The binder covered a leucine-rich, largely nonpolar patch, edged with charged side chains, on a response regulator receiver domain-containing protein from Bacteroidota. One target helix supplied most of this surface, and neighboring loops extended it.

The target sequence was: MKKVLLIEDDAPLCLLLEKILKNTCEIFIINDGMEAWSWLTDGNTPDLIISDLKLPNLDGIELLENLSNSGLFTNIPVIVLSGYEDGSKRRRCLELGAFTYLLKPFDPQSLVTEVDRALAFRKENLLVN

The starting design, a 63-residue helical minibinder, was: MDPERVHRRFFEHIGRYGLPPDALIDLAIEHAVRRLRAEGASDDEVARNVRILRRVGREWAAQ

Modelled complex:
Amino acid sequence: MKKVLLIEDDAPLCLLLEKILKNTCEIFIINDGMEAWSWLTDGNTPDLIISDLKLPNLDGIELLENLSNSGLFTNIPVIVLSGYEDGSKRRRCLELGAFTYLLKPFDPQSLVTEVDRALAFRKENLLVN
Amino acid sequence: MDPERVHRRFFEHIGRYGLPPDALIDLAIEHAVRRLRAEGASDDEVARNVRILRRVGREWAAQ
Repeated sequence: MKKVLLIEDDAPLCLLLEKILKNTCEIFIINDGMEAWSWLTDGNTPDLIISDLKLPNLDGIELLENLSNSGLFTNIPVIVLSGYEDGSKRRRCLELGAFTYLLKPFDPQSLVTEVDRALAFRKENLLVN
Repeated sequence: MDPERVHRRFFEHIGRYGLPPDALIDLAIEHAVRRLRAEGASDDEVARNVRILRRVGREWAAQ
């Protein structure tokens, strides 16, 4: 079963995402950007990261910067969830290597579709290398 | 904040994600029960909040 790290501090949204994905993915939930970074650097390797931009202690853009600067995480797709409609944050996330950017509120089926796309992308990249 | 207002805010927030009404109400109940249990709420308090949640959720869905 594929492993997803969900980085989100909104408990109702965490529960929604857990219910949407529980039948296809094993979900690990962390509510703090710095705790998520520590989890990753402790040697835990998810197949996919889903991250909110607005997080305590280390925000999602800072997390993407850390991921992009490390060679250990270059094959892990990142889906960004955001309440910010302006294009500058979206562009910055994509420049930093985010797989995709979903504006909240997103359609649950759209999230499932992007998760499936991201997992397929990771499998293809692992086979090539 | 009174329980009805708390529950209404859940529907205002999560209801925007377009779940079918019954699924949304079930999610609201699971969220509220987890929160109330963590706060040490009695079985009676939980039951009262579930009743309020079902009513508020149906009102939300009818809008």

All structures and effects on binding were computed, and none was measured. Each candidate was made from the best design so far, called the parent.

The first candidate, p.Leu27Lys/p.Glu30Asn, altered the binder's second helix, where Leu27 lay against target Leu15 and Leu16, and Glu30 touched target Leu15 and formed a salt bridge with Lys19. Its predicted interface was far worse than the parent's. No reliable bound arrangement emerged, plausibly because a charge had entered a nonpolar contact while an ion pair was removed.

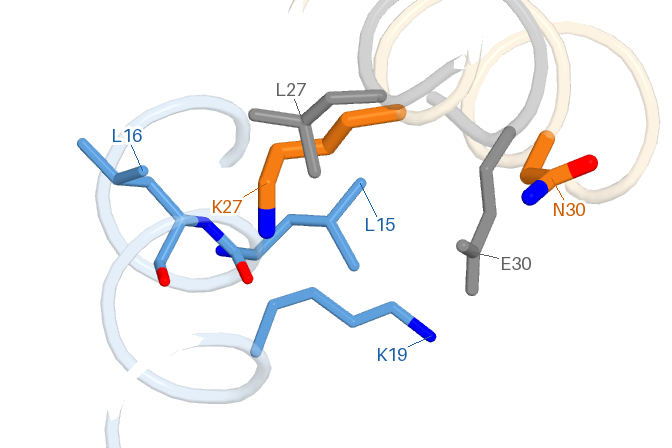
The p.Leu27Lys/p.Glu30Asn variant is overlaid on the parent's pose, with old side chains gray, new ones orange, and target Leu15, Leu16 and Lys19 blue. Dashes in these pictures mark polar contacts in a single prediction; some don't hold up in repeat predictions, and the text doesn't count them.

In the binder's first helix, p.Arg16Ile replaced an arginine that rested on target Pro105. The variant showed reduced predicted binding. Isoleucine still reached Pro105, so the contacts did not explain the loss; a branched, nonpolar side chain may have suited this site less well.

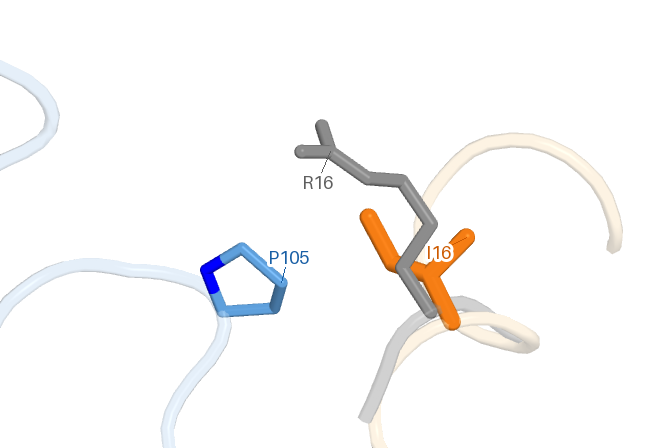
The edit p.Arg16Ile is shown beside target Pro105.

The edit p.His7Phe changed a first-helix residue with no persistent target contact. Modeled binding moved upward, and the candidate became the parent. Phe7 also stayed off the target, but binder Phe10 gained contact with target Leu15, and binder Ile14 with target Leu16. The new ring may have helped indirectly by adjusting how the helix sat.

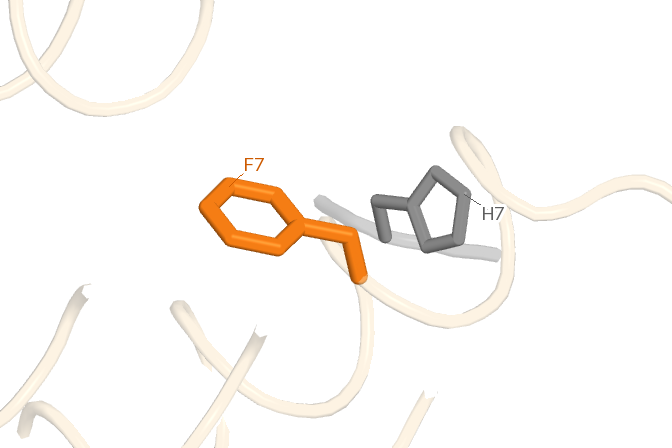
The edit p.His7Phe is shown with no target residue near enough to draw.

Next, p.Leu27Phe/p.Arg34His replaced a leucine that now touched target Leu15, Leu16 and Lys19, and an arginine paired with target Glu18. The computed interface was much poorer than the parent's. Phe27 kept the same partners, but His34 made no lasting contact. Binder Phe10 and Glu30 lost target Leu15, and binder His31 shifted from target Pro12 to Leu15. Either the missing salt bridge or crowding by the larger ring could have been responsible.

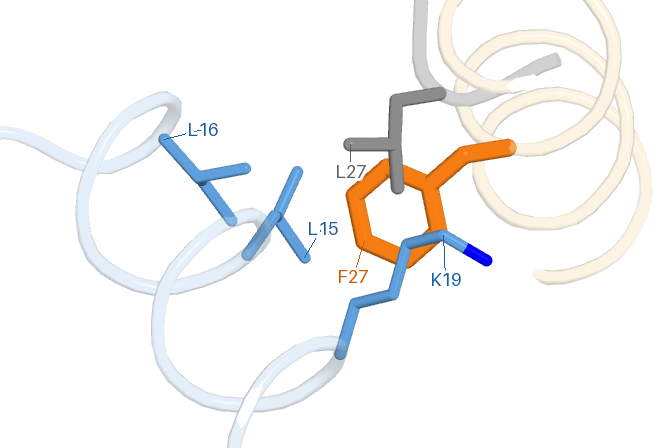
The edit p.Leu27Phe is shown against target Leu15, Leu16 and Lys19.

With p.Ala32Val, a second-helix residue outside the interface was enlarged. This variant showed sharply reduced binding in the model. Valine did not engage the target either, leaving the result unexplained by contacts. Its branched side chain might have strained the helix or the binder's internal packing.

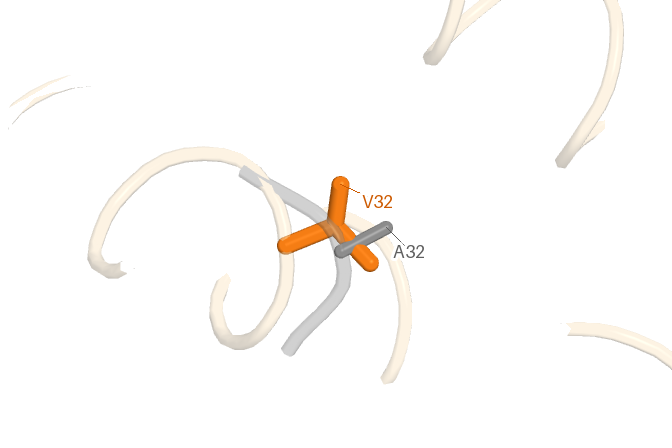
The edit p.Ala32Val appears without any nearby target residue.

The candidate p.His31Tyr/p.Gly57Ala changed a second-helix histidine touching target Pro12 and a third-helix glycine with no target partner. Predicted binding rose, and both edits passed into the new parent. Tyr31 spanned target Ala11, Pro12 and Leu15, whereas Ala57 remained outside the interface. Broader coverage by the aromatic ring was a plausible cause, although the edits were not tested separately.

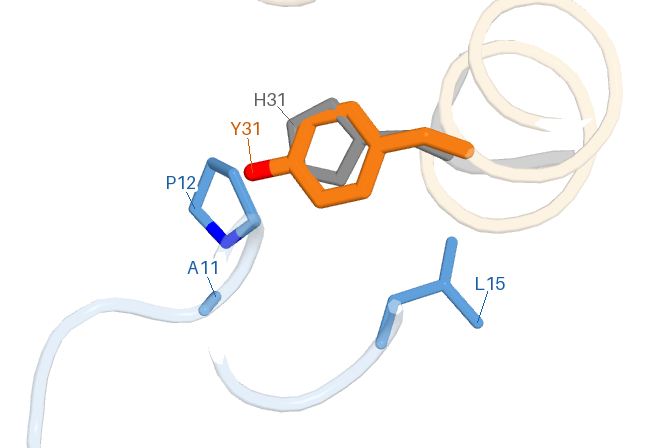
The edit p.His31Tyr is shown with target Ala11, Pro12 and Leu15.

The pair p.Phe11Leu/p.Ala57Gly altered the first helix and restored the third-helix glycine; neither old residue had a steady target contact. The modeled interface was better than the parent's, and this candidate replaced it. The new residues likewise lay off the target, yet binder Ile14 gained target Leu13. Repacking within the binder might have accounted for this, though neither edit could be credited alone.

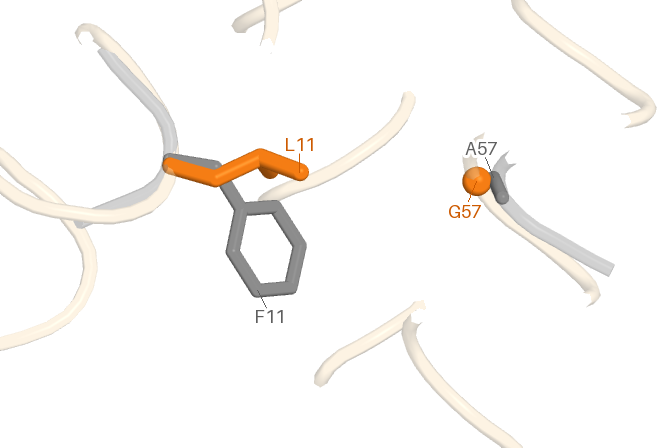
The edits p.Phe11Leu/p.Ala57Gly are shown with no target residue in drawing range.

The edit p.Arg16Gln put a neutral, polar side chain in place of the arginine lying on target Pro105. Predicted binding was essentially unchanged, and the parent was retained. Gln16 kept the proline contact, although binder Ile14 lost target Leu13. Together with the isoleucine result, this suggested that polarity or flexibility mattered more here than positive charge.

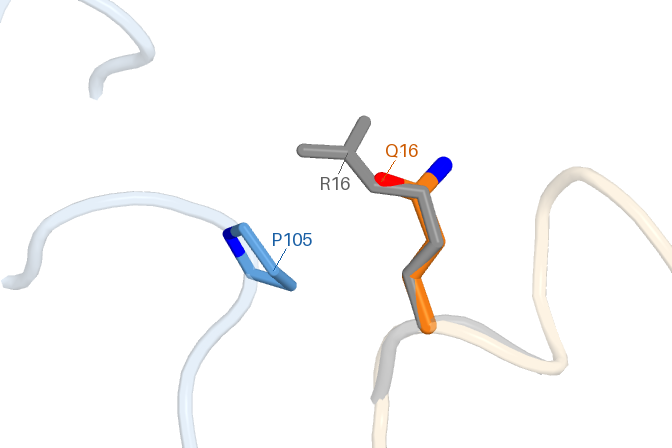
The edit p.Arg16Gln is shown next to target Pro105.

In p.Leu27Arg, the leucine contacting target Leu15, Leu16 and Lys19 was changed alone. Computed binding fell steeply. The binder could no longer be placed with confidence, probably because arginine brought a positive charge onto nonpolar surface and close to target Lys19.

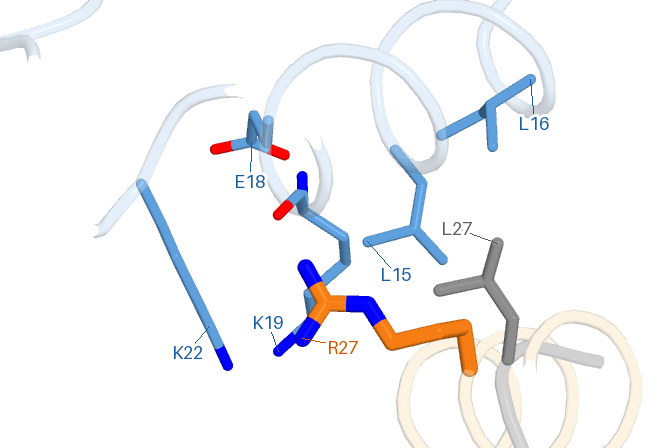
The p.Leu27Arg variant is overlaid on the parent's pose near target Leu15, Leu16, Glu18, Lys19 and Lys22.

The candidate p.Phe10Trp/p.Arg16Lys exchanged a first-helix ring lying on target Pro12 and Leu15, along with the arginine at target Pro105. Its predicted interface was far inferior to the parent's, and no dependable complex was obtained. Since lysine preserved charge and flexibility, the bulkier tryptophan was the likelier cause, though this pair could not establish that.

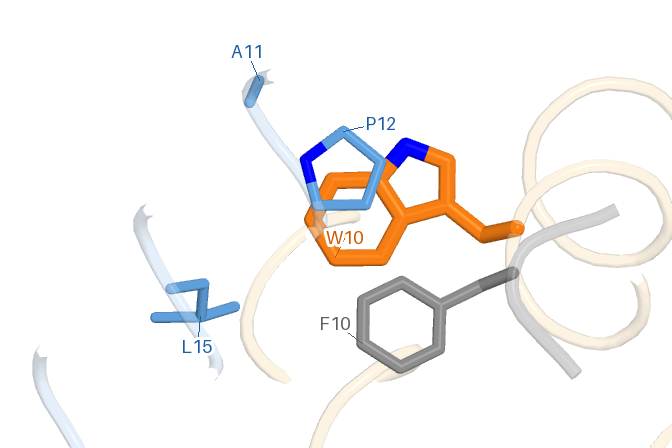
The edit p.Phe10Trp is shown with target Ala11, Pro12 and Leu15.

The edits p.Arg16Phe/p.Tyr17Phe changed two first-helix neighbors that shared target Pro105, the tyrosine also touching target Leu13, Leu16 and Phe106. The variant was predicted to bind more weakly. Both rings kept those contacts and Phe17 added target Lys104, but binder Phe10 lost target Leu15. Removing polar groups from either position may have outweighed the added contact.

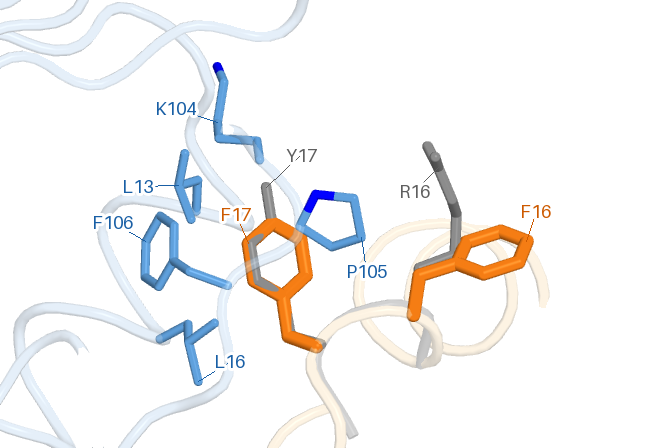
The edits p.Arg16Phe/p.Tyr17Phe are shown among target Leu13, Leu16, Lys104, Pro105 and Phe106.

In the loop between the binder's first two helices, p.Leu19Ala shortened a side chain that met target Leu16. Modeled binding dropped far below the parent's. Alanine no longer reached the target, suggesting that the leucine had sealed an important part of the hydrophobic interface.

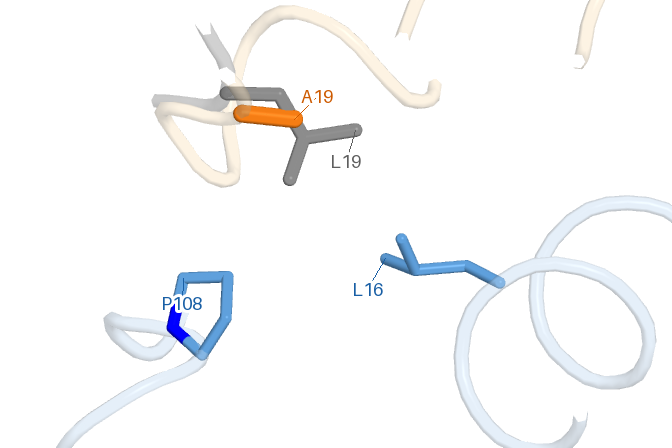
The edit p.Leu19Ala is shown near target Leu16 and Pro108.

Two arginines were replaced in p.Arg16Leu/p.Arg34Glu, the first resting on target Pro105 and the second bridging to target Glu18. The computed interface was worse than the parent's. Leu16 kept the proline contact, Glu34 only grazed target Leu15, and binder Ile14 lost target Leu13. Charge reversal had removed the salt bridge, a likely cost, but another nonpolar residue at binder position 16 could also have contributed.

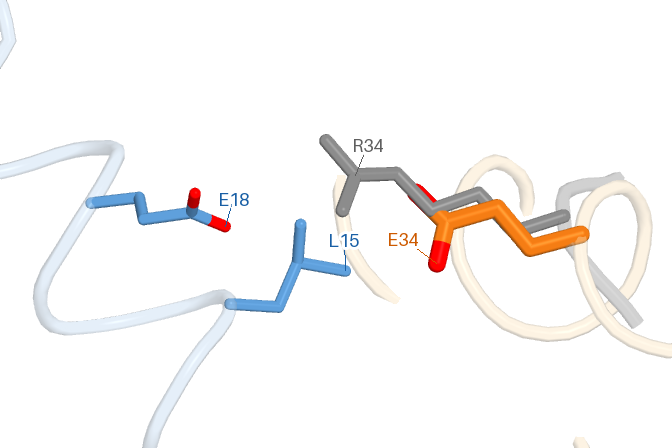
The edit p.Arg34Glu is shown with target Leu15 and Glu18.

Made alone, p.Phe10Trp enlarged the ring that covered target Pro12 and Leu15. The variant showed greatly reduced predicted binding. Trp10 retained only Pro12, and binder Glu30 also lost target Leu15. The indole apparently fitted this space poorly, which could have sufficed to explain the earlier paired result.

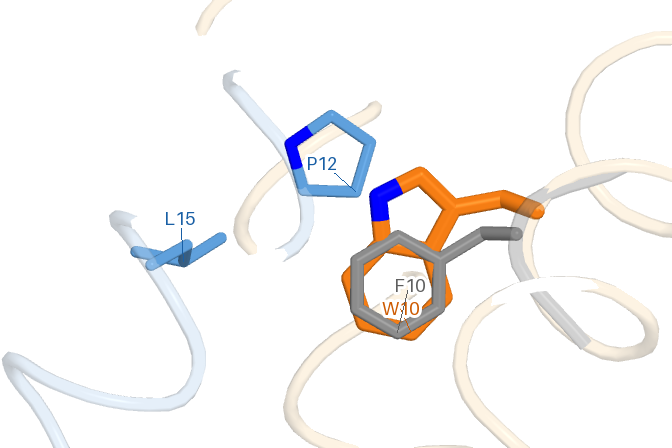
The edit p.Phe10Trp is shown against target Pro12 and Leu15.

The candidate p.Glu30Asp/p.Tyr31Ala shortened both the glutamate that met target Leu15 and Lys19 and the tyrosine spanning target Ala11, Pro12 and Leu15. Expected binding moved sharply downward. Asp30 held no steady contact, and Ala31 merely brushed target Leu15. Binder Arg34 gained that leucine, while binder Ile14 lost target Leu13. Both new side chains seemed too short, even though aspartate preserved the charge.

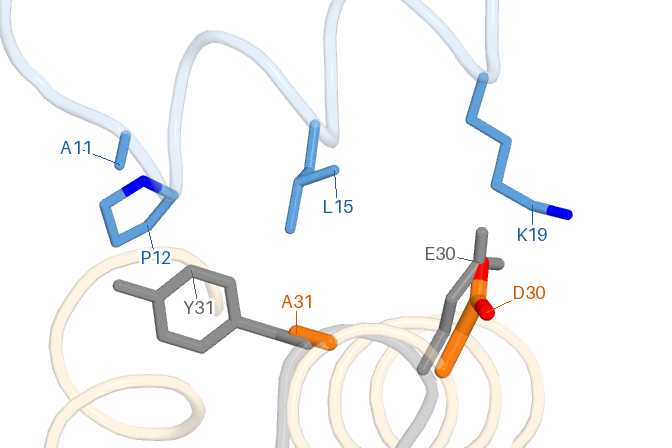
The edits p.Glu30Asp/p.Tyr31Ala are shown with target Ala11, Pro12, Leu15 and Lys19.

The edit p.Glu12Arg reversed the charge of a first-helix residue that had no regular target partner. The predicted interface was about equal to that of the parent, which was kept. Arg12 found no partner either, consistent with a tolerant site facing solvent.

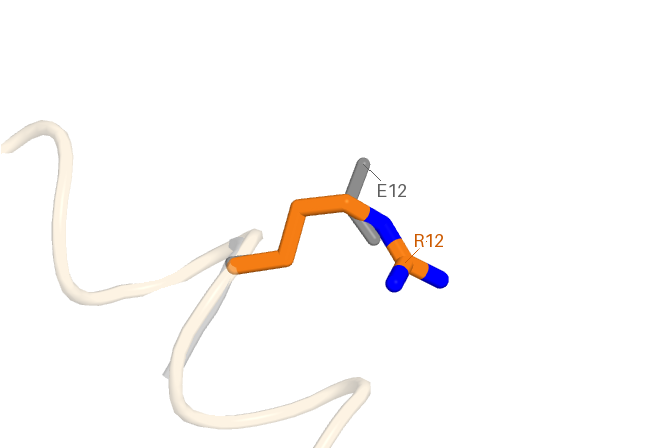
The edit p.Glu12Arg is shown with no target residue close by.

The best design carried p.His7Phe/p.Phe11Leu/p.His31Tyr and was predicted to bind far better than the starting design, with a confidently modeled interface. Its sequence was: MDPERVFRRFLEHIGRYGLPPDALIDLAIEYAVRRLRAEGASDDEVARNVRILRRVGREWAAQ

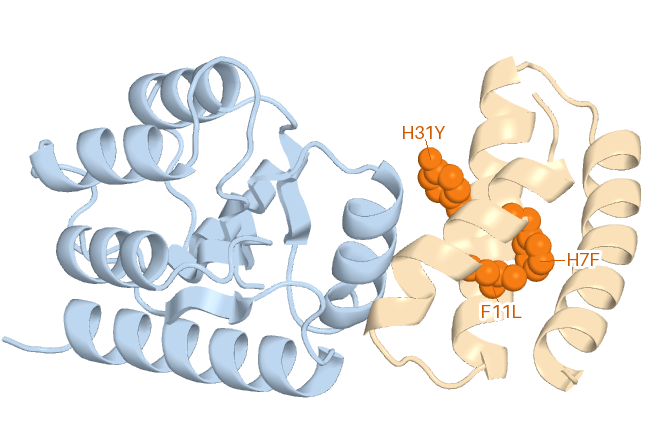
The final complex is shown with the target pale blue, the binder pale orange, and side chains that differ from the start as orange spheres.

Overall, the predictions favored closely fitted nonpolar side chains over target Pro12, Leu13, Leu15 and Leu16. In the binder, these were Phe10, Ile14, Leu19 and Leu27, flanked by Tyr17 reaching target Pro105 and Phe106, and Tyr31 reaching target Ala11. Around this center, the favored design kept complementary polar partners: binder His13 hydrogen-bonded to target Asp10, while binder Glu30 and Arg34 paired with target Lys19 and Glu18, respectively. Binder His13 and Ile14 were never varied, so their roles rested on contacts alone. Binder position 16 did best with a long polar residue, and Phe7 helped from outside the interface.

Within the binder, the predictions disfavored positive charge at position 27, tryptophan at 10, truncation at 19, nonpolar residues at 16 and valine at 32. Candidates that disrupted either salt bridge also fared worse, although each carried a second edit.